# Fitting a nanobody to a plasmid stabilization protein

The starting design is a nanobody that lies against the helices of a plasmid stabilization system protein from Asticcacaulis and reaches a neighbouring strand.

Target: MAEYLFEFTPVARREVIEASRWYASKNPRLGRRFNQQVTDVLADICRSPFRNAEVQSGLRRARLADFPYHLYYRLEDRTLYVAAVLHTRRNPSAWKKRE

Starting nanobody: QVQLVESGGALVQPGGSLRLSCAASGFTVSDALMRWYRQAPGKEREWVAYIYSSGGRTSYEDSVKGRFTISRDDARNTVYLQMNSLKPEDTAVYYCAKLELDEDFTLKISWGQGTQVTVSS

Modelled complex:
């Protein structure tokens, strides 16, 4: 079974880079662990994109195991679009108004 | 410098077993998403098994589930693929791979050179 391709939207890419840099500023190893957990989650959802329930129509949420971040994504054809990467305290409704 | 070296490929009869090894250097295997892929003649390279960076969780392609086991030895910085109940359709070059996101969060795959597995009467 072929995996989905993935892409970050420009906003989500900025968000994940900012989070990664923040953790690296505390400890370079922590930044690397954050990046690898993002990689793990992307691999998971590209294999089984429907395993996570929708949080609203067409938008699904995955969480990092050891970091307080959610990864929000949409599916279009065979591509998974990461729409937001937000701290768990953040409300995904706010990022939609920014797009 | 990331380096991955596969070994253990051989000619075996159907029903046989092999263990493949992937010795890694330049990074710690327990900090990375490690995969085995395979490529049969005339076919596209396809994933076989994953071992995830956190918790050592594993996942398998359906056709190998229950027959193949991915594992790692953190002390030897090595990933293994135990292959049991081998079938002719498992004949392929097997590749170890490290998957990571670079600083721009673009997927980067580091490949080994591969090891040939042949299952034939």
């Amino acid at each position: 079974m072929a995996e989905y391709l993935f892409e970050f939207t420009p906003v989500a890419r900025r968000e994940v880079i900012e989070a990664s840099r923040w953790y690296a500023s505390k400890n370079p190893r922590l930044g690397r662990r954050f990046n690898q957990q993002v990689t793990d989650v992307l691999a998971d959802i590209c294999r089984s994109p429907f395993r996570n329930a929708e949080v609203q129509s067409g938008l699904r949420r995955a969480r990092l195991a050891d970091f307080p971040y959610h990864l929000y994504y949409r599916l279009e054809d065979r591509t998974l679009y990461v729409a937001a990467v937000l701290h768990t305290r953040r409300n995904p409704s706010a990022w939609k108004k920014r797009e | 410098q990331v380096q991955l070296v596969e070994s253990g490929g051989a000619l075996v009869q159907p029903g046989g077993s092999l263990r493949l090894s992937c010795a890694a250097s330049g990074f710690t295997v327990s900090d990375a998403l490690m995969r085995w892929y395979r490529q049969a003649p005339g076919k596209e390279r396809e994933w076989v098994a994953y071992i995830y960076s956190s918790g050592g969780r594993t996942s398998y392609e359906d056709s190998v589930k229950g027959r193949f086991t991915i594992s790692r030895d953190d002390a030897r910085n090595t990933v293994y693929l135990q292959m049991n109940s081998l079938k002719p359709e498992d004949t392929a070059v097997y590749y170890c791979a490290k998957l990571e996101l670079d600083e721009d969060f673009t997927l980067k795959i580091s490949w080994g050179q591969g090891t040939q597995v042949t299952v034939s009467s």

All structures and outcomes here are model-based predictions, untested by experiment. Residues are numbered sequentially along each chain, without an antibody numbering scheme.

The nanobody's CDR2 loop faces the target's acidic Asp40 and Asp44, while CDR1 rests on target Thr39. CDR3 covers a largely hydrophobic target surface that includes Phe6, Phe8, Val16, Ile17 and Val38. Each mutant is built from and compared with the best design so far, called the reference.

## The acidic helix face and the hydrophobic patch

Q: With Arg57Ser, is predicted binding tightened or loosened?

A: Loosened, by the look of it. In CDR2, Arg57 forms a salt bridge with target Asp44, whereas serine finds no lasting partner. The bridge seems worth more than any relief from repulsion by nearby target Arg51, and arginine stays.

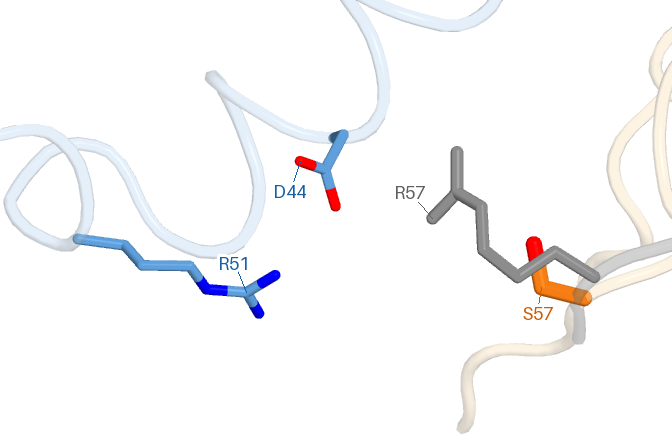
Arg57Ser near target Asp44 and Arg51, with the old side chain gray, the new one orange and target residues blue. Only one of the repeated predictions is pictured each time, with dashes for its possible hydrogen bonds; a bond that most other predictions lack is treated as absent in the text.

Q: Is modelled binding diminished in the Tyr52Arg + Phe105Ile mutant?

A: No, it is enhanced, and this becomes the reference. Binder Arg52 turns a hydrogen bond with target Asp44 into a salt bridge. In CDR3, Ile105 still lies against target Phe8, Val16 and Ile17, gives up Ser20, Asn35 and Val38, and adds packing against Arg13. This comparison cannot divide the credit between the substitutions.

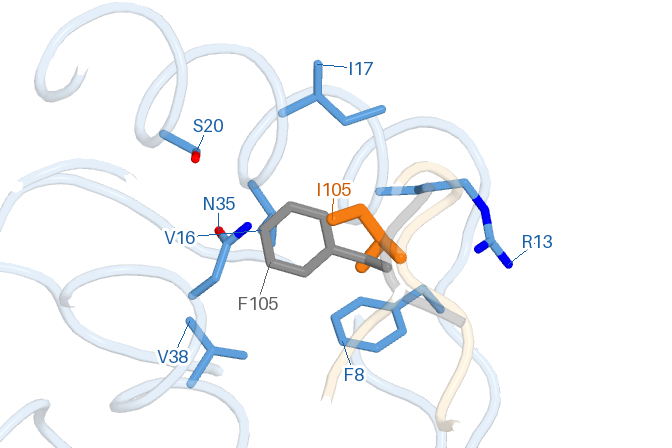
Phe105Ile among target Phe8, Arg13, Val16, Ile17, Ser20, Asn35 and Val38.

## CDR3 and its CDR2 neighbours

Q: Does Asp104Pro sacrifice predicted binding strength?

A: Yes, a great deal. The backbone of binder Asp104 hydrogen-bonds to target Arg13, and with proline the nanobody cannot be placed reliably. Proline's ring may force CDR3 out of a suitable shape.

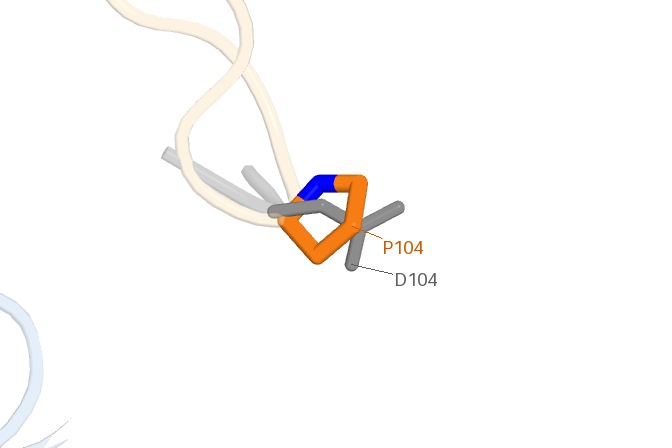
Asp104Pro, with no target residue near enough to be drawn.

Q: Which tag fits the prediction for Tyr50Trp + Ile105Tyr: better, worse or tie?

A: Worse, by far. Binder Tyr50 touches target Ala43 and Arg47 and hydrogen-bonds to Asp44, while binder Ile105 occupies the hydrophobic patch. The mutant yields no dependable arrangement, and either larger ring could be crowding the interface.

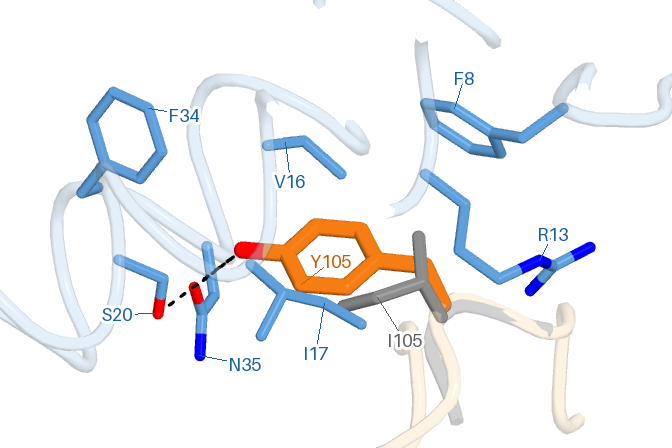
Ile105Tyr with nearby target residues, including Phe8, Arg13, Val16 and Ile17.

Q: Can the Leu107Tyr mutant be expected to out-bind the reference?

A: No, it falls short. Both side chains at this CDR3 position rest against target Phe6, so the contacts do not explain the decline.

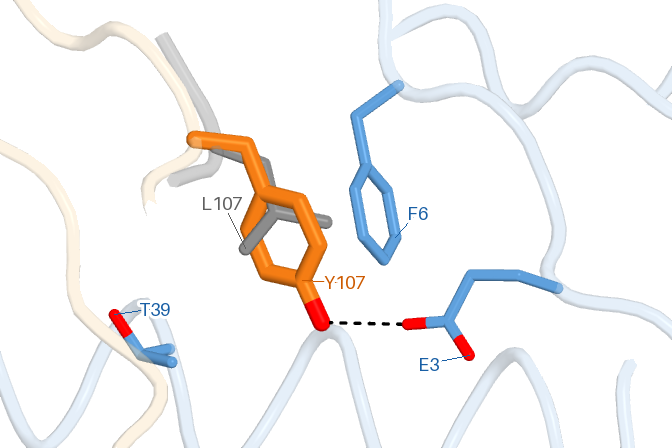
Leu107Tyr beside target Glu3, Phe6 and Thr39.

Q: Does Ser53Tyr raise computed binding?

A: It doesn't; it lowers it sharply. Binder Ser53 hydrogen-bonds to target Asp40 through both backbone and side chain. Tyrosine reaches target Arg33, Gln36 and Gln37 but holds Asp40 only through its backbone, and binder Arg57 loses its salt bridge. The new contacts apparently cannot replace a small, well-placed hydroxyl.

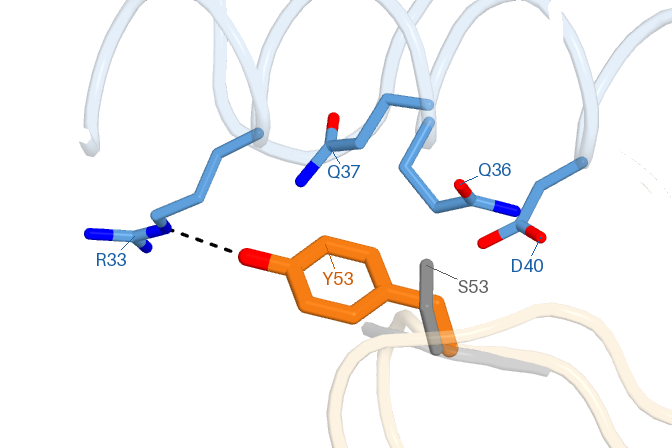
Ser53Tyr beside target Arg33, Gln36, Gln37 and Asp40.

## Around target Val38 and Thr39

Q: With Leu33Gln + Ile105Gly, does modelled binding tighten or loosen?

A: It appears to loosen greatly. In CDR1, Gln33 trades leucine's packing against target Thr39 for hydrogen bonds to Gln36, Thr39 and Asp40. Binder Gly105 keeps a backbone bond to target Arg13 but has no side chain to cover the hydrophobic patch. Lost nonpolar contact at either site could be responsible.

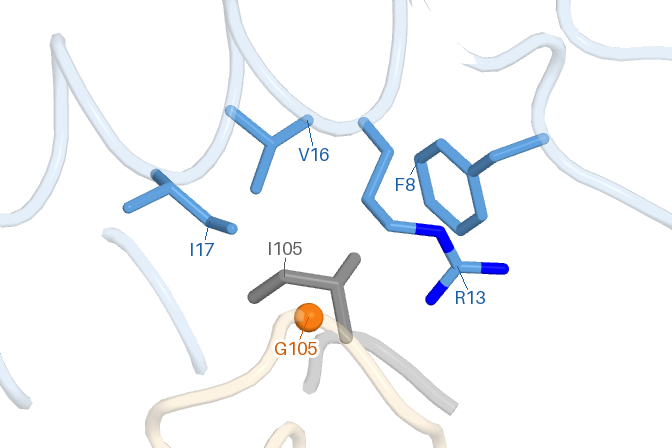
Ile105Gly facing target Phe8, Arg13, Val16 and Ile17.

Q: Is predicted binding diminished in the Leu101Tyr mutant?

A: Yes, severely. Leu101 of CDR3 sits against target Val38, and with tyrosine no trustworthy complex emerges. This site may fit leucine's shape too closely to accept a rigid ring.

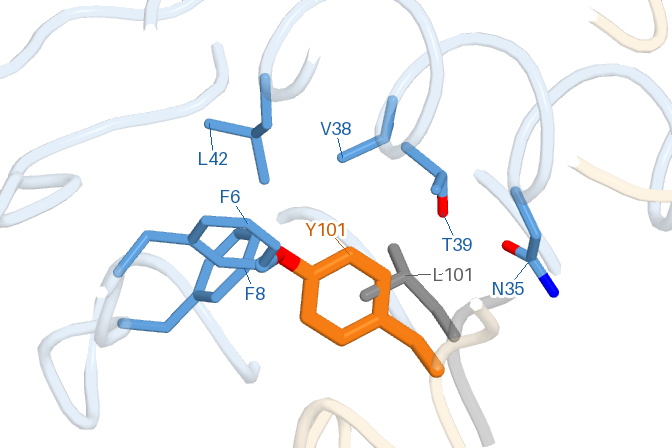
Leu101Tyr among target Phe6, Phe8, Asn35, Val38, Thr39 and Leu42.

## Along the helix from target Gln37 to Asp44

Q: Does Tyr50Trp + Ser54Lys sacrifice computed binding strength?

A: Yes, heavily, and the nanobody's placement becomes uncertain. In the reference, binder Tyr50 hydrogen-bonds to target Asp44, and binder Ser54 to target Gln37, Asp40 and Asp66. Bulkier residues may disrupt this network. Both mutants carrying Trp50 fare badly, but neither isolates it.

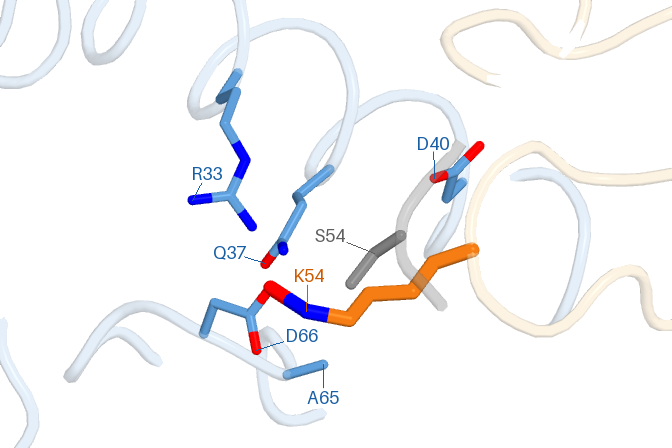
Ser54Lys near target Arg33, Gln37, Asp40, Ala65 and Asp66.

Q: Is Arg52Tyr predicted to be better, worse or a tie?

A: Worse. Binder Tyr52 packs against target Asp40 and Asp44, with a hydrogen bond to Asp44 in place of the salt bridge. This reversal isolates position 52 and shows that arginine helps when Ile105 is present, perhaps because tyrosine's bulky ring suits this acidic spot less well.

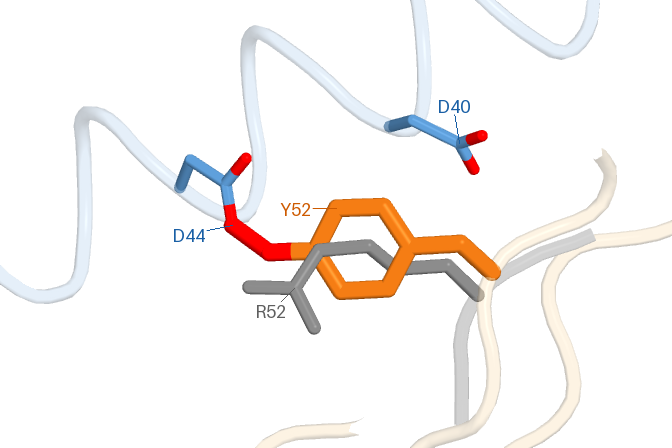
Arg52Tyr beside target Asp40 and Asp44.

Q: Can the Leu101Val mutant out-bind the reference in the model?

A: No, it falls far short. Binder Leu101 reaches target Val38, but the valine version has no convincing docked position. Valine is shorter and branches nearer the backbone, so hydrophobicity alone seems insufficient.

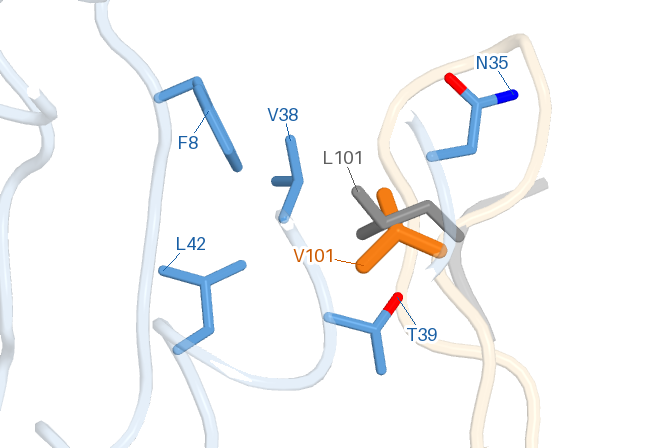
Leu101Val among target Phe8, Asn35, Val38, Thr39 and Leu42.

Q: Would Ser53Ala raise predicted binding?

A: It wouldn't; it lowers it. Binder Ala53 retains the backbone hydrogen bond to target Asp40 but lacks the hydroxyl for the other, and binder Arg57 again loses its bridge to target Asp44. Being small is apparently only part of serine's value.

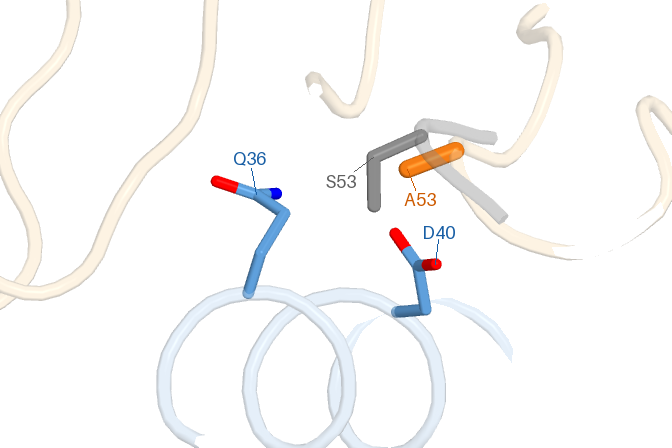
Ser53Ala beside target Gln36 and Asp40.

Q: With Ser53Asp, is computed binding tightened or loosened?

A: Much loosened, it seems, and no reliable complex is found. Binder Ser53's hydroxyl, a partner for target Asp40, gives way to a carboxylate that probably repels it.

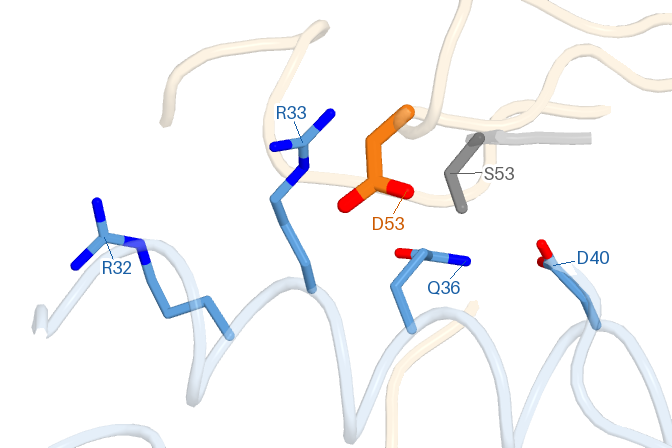
Ser53Asp near target Arg32, Arg33, Gln36 and Asp40.

## Target Arg13 and the nonpolar contacts

Q: Is modelled binding diminished in the Thr106Asp mutant?

A: No, it is enhanced, and Asp106 joins the reference. In CDR3, Thr106 only grazes target Arg13, whereas aspartate forms a salt bridge with it. Pairing charges with a residue that the loop's backbone already holds is the likely benefit.

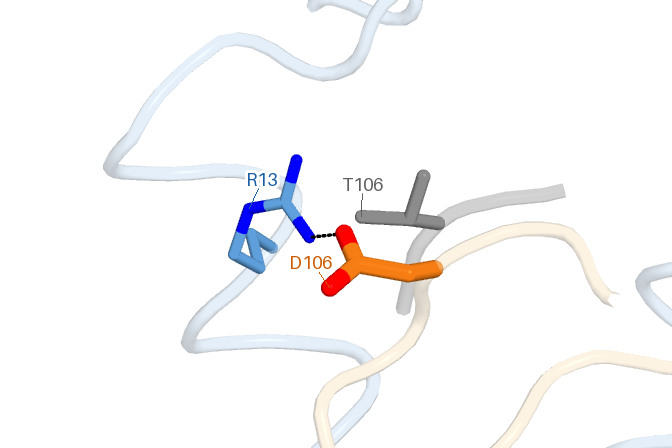
Thr106Asp beside target Arg13.

Q: Does Leu101Ile sacrifice expected binding strength?

A: Yes, a lot. In this reference, binder Leu101 contacts target Val38 and Leu42. Isoleucine keeps Val38, exchanges Leu42 for Asn35 and adds a backbone hydrogen bond to target Thr39, while binder Leu99 loses its backbone bond to target Gln36. Since the two side chains are isomers, branching is probably what matters.

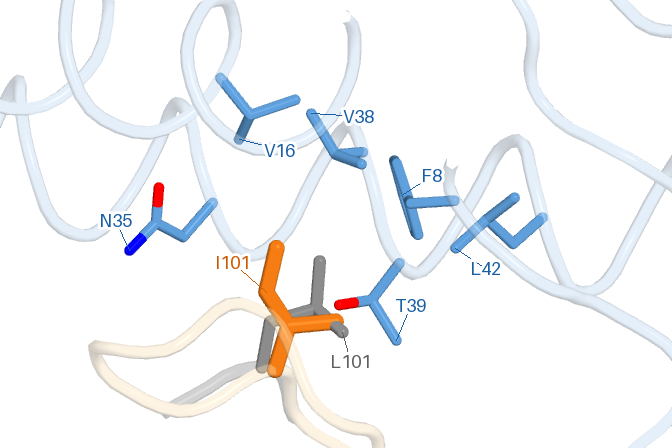
Leu101Ile among target Phe8, Val16, Asn35, Val38, Thr39 and Leu42.

Q: Better, worse or tie: what is predicted for Leu33Gln + Asp106Thr?

A: Much worse. Binder Thr106 gives up the salt bridge to target Arg13, and binder Gln33 replaces packing against target Thr39 with hydrogen bonds to its backbone and to Asp40. The drop seems larger than undoing Thr106Asp would explain, suggesting that glutamine has its own cost.

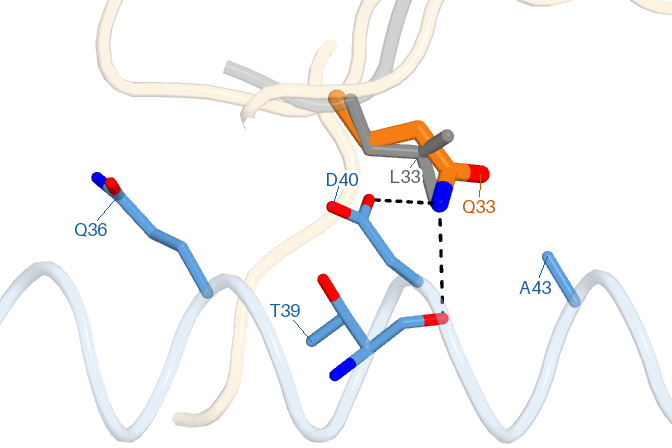
Leu33Gln near target Gln36, Thr39, Asp40 and Ala43.

## CDR2 at target Asp44

Q: Can the Arg52His mutant be expected to out-bind the reference?

A: Yes, it can, and His52 is carried forward. Like arginine, it lies against target Asp40, but it meets Asp44 with a hydrogen bond instead of a salt bridge. The contacts alone do not explain the gain, though a compact polar ring may fit better than either arginine or tyrosine.

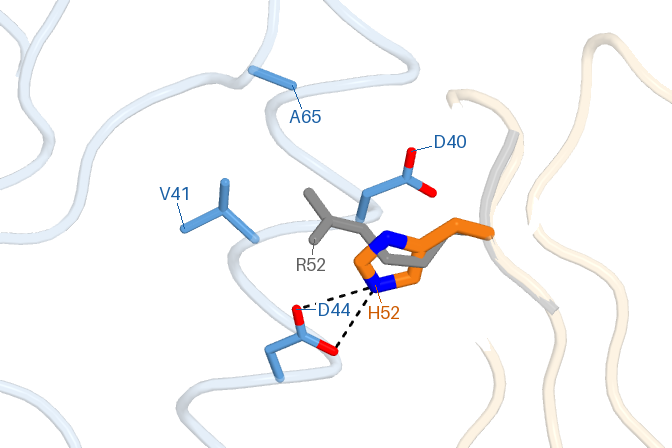
Arg52His near target Asp40, Val41, Asp44 and Ala65.

Q: Does Tyr50Thr raise modelled binding?

A: It doesn't; it lowers it. Binder Tyr50 rests on target Ala43 and hydrogen-bonds to its backbone and to Asp44. Threonine, probably too short to span the gap, keeps no consistent contact. Binder Leu33 and Leu101 gain contacts, but framework residues Trp47 and Tyr60 lose some.

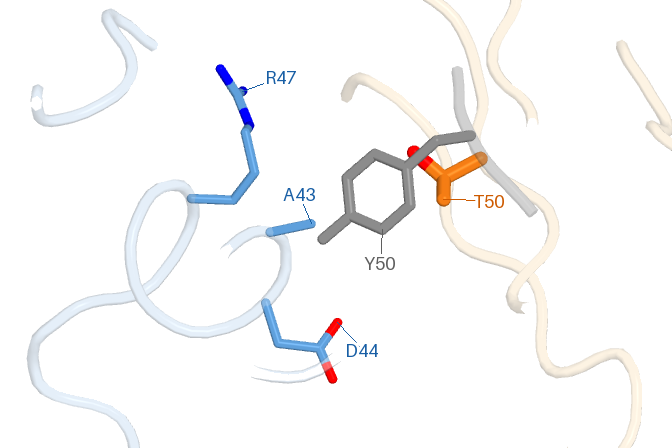
Tyr50Thr facing target Ala43, Asp44 and Arg47.

## The whole interface

The best design overall is Tyr52His + Phe105Ile + Thr106Asp. It is predicted to bind far better than the start, with moderate confidence in the modelled interface.

Final nanobody: QVQLVESGGALVQPGGSLRLSCAASGFTVSDALMRWYRQAPGKEREWVAYIHSSGGRTSYEDSVKGRFTISRDDARNTVYLQMNSLKPEDTAVYYCAKLELDEDIDLKISWGQGTQVTVSS

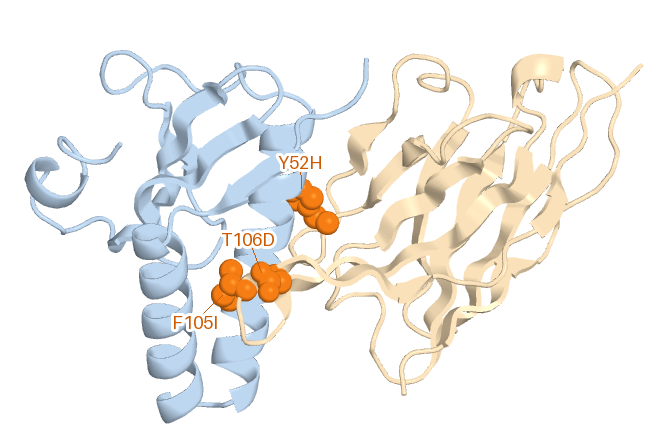
The final complex, with the target pale blue, the binder pale orange and the side chains changed by Tyr52His + Phe105Ile + Thr106Asp as orange spheres.

Opposite the target's Asp40 and Asp44, the predictions favor well-placed hydrogen-bond donors in CDR2: tyrosine at 50, compact histidine at 52, serine's small hydroxyl at 53 and a salt-bridging arginine at 57. Target Arg13 is best met by the CDR3 backbone together with an aspartate at binder position 106.

On the nonpolar surface, they favor aliphatic side chains of a particular shape. Binder position 101, against target Val38, prefers leucine even to valine or isoleucine. Leucines also suit binder positions 33 and 107, and Ile105 covers target Phe8, Val16 and Ile17, although its separate benefit is untested.

The predictions argue against proline at binder position 104, tyrosine at 101 or 107, bulk or negative charge at 53, and short side chains at 50 or 57. Tryptophan at 50, glutamine at 33, lysine at 54, and glycine or tyrosine at 105 are also suspect, though they appear only in paired substitutions.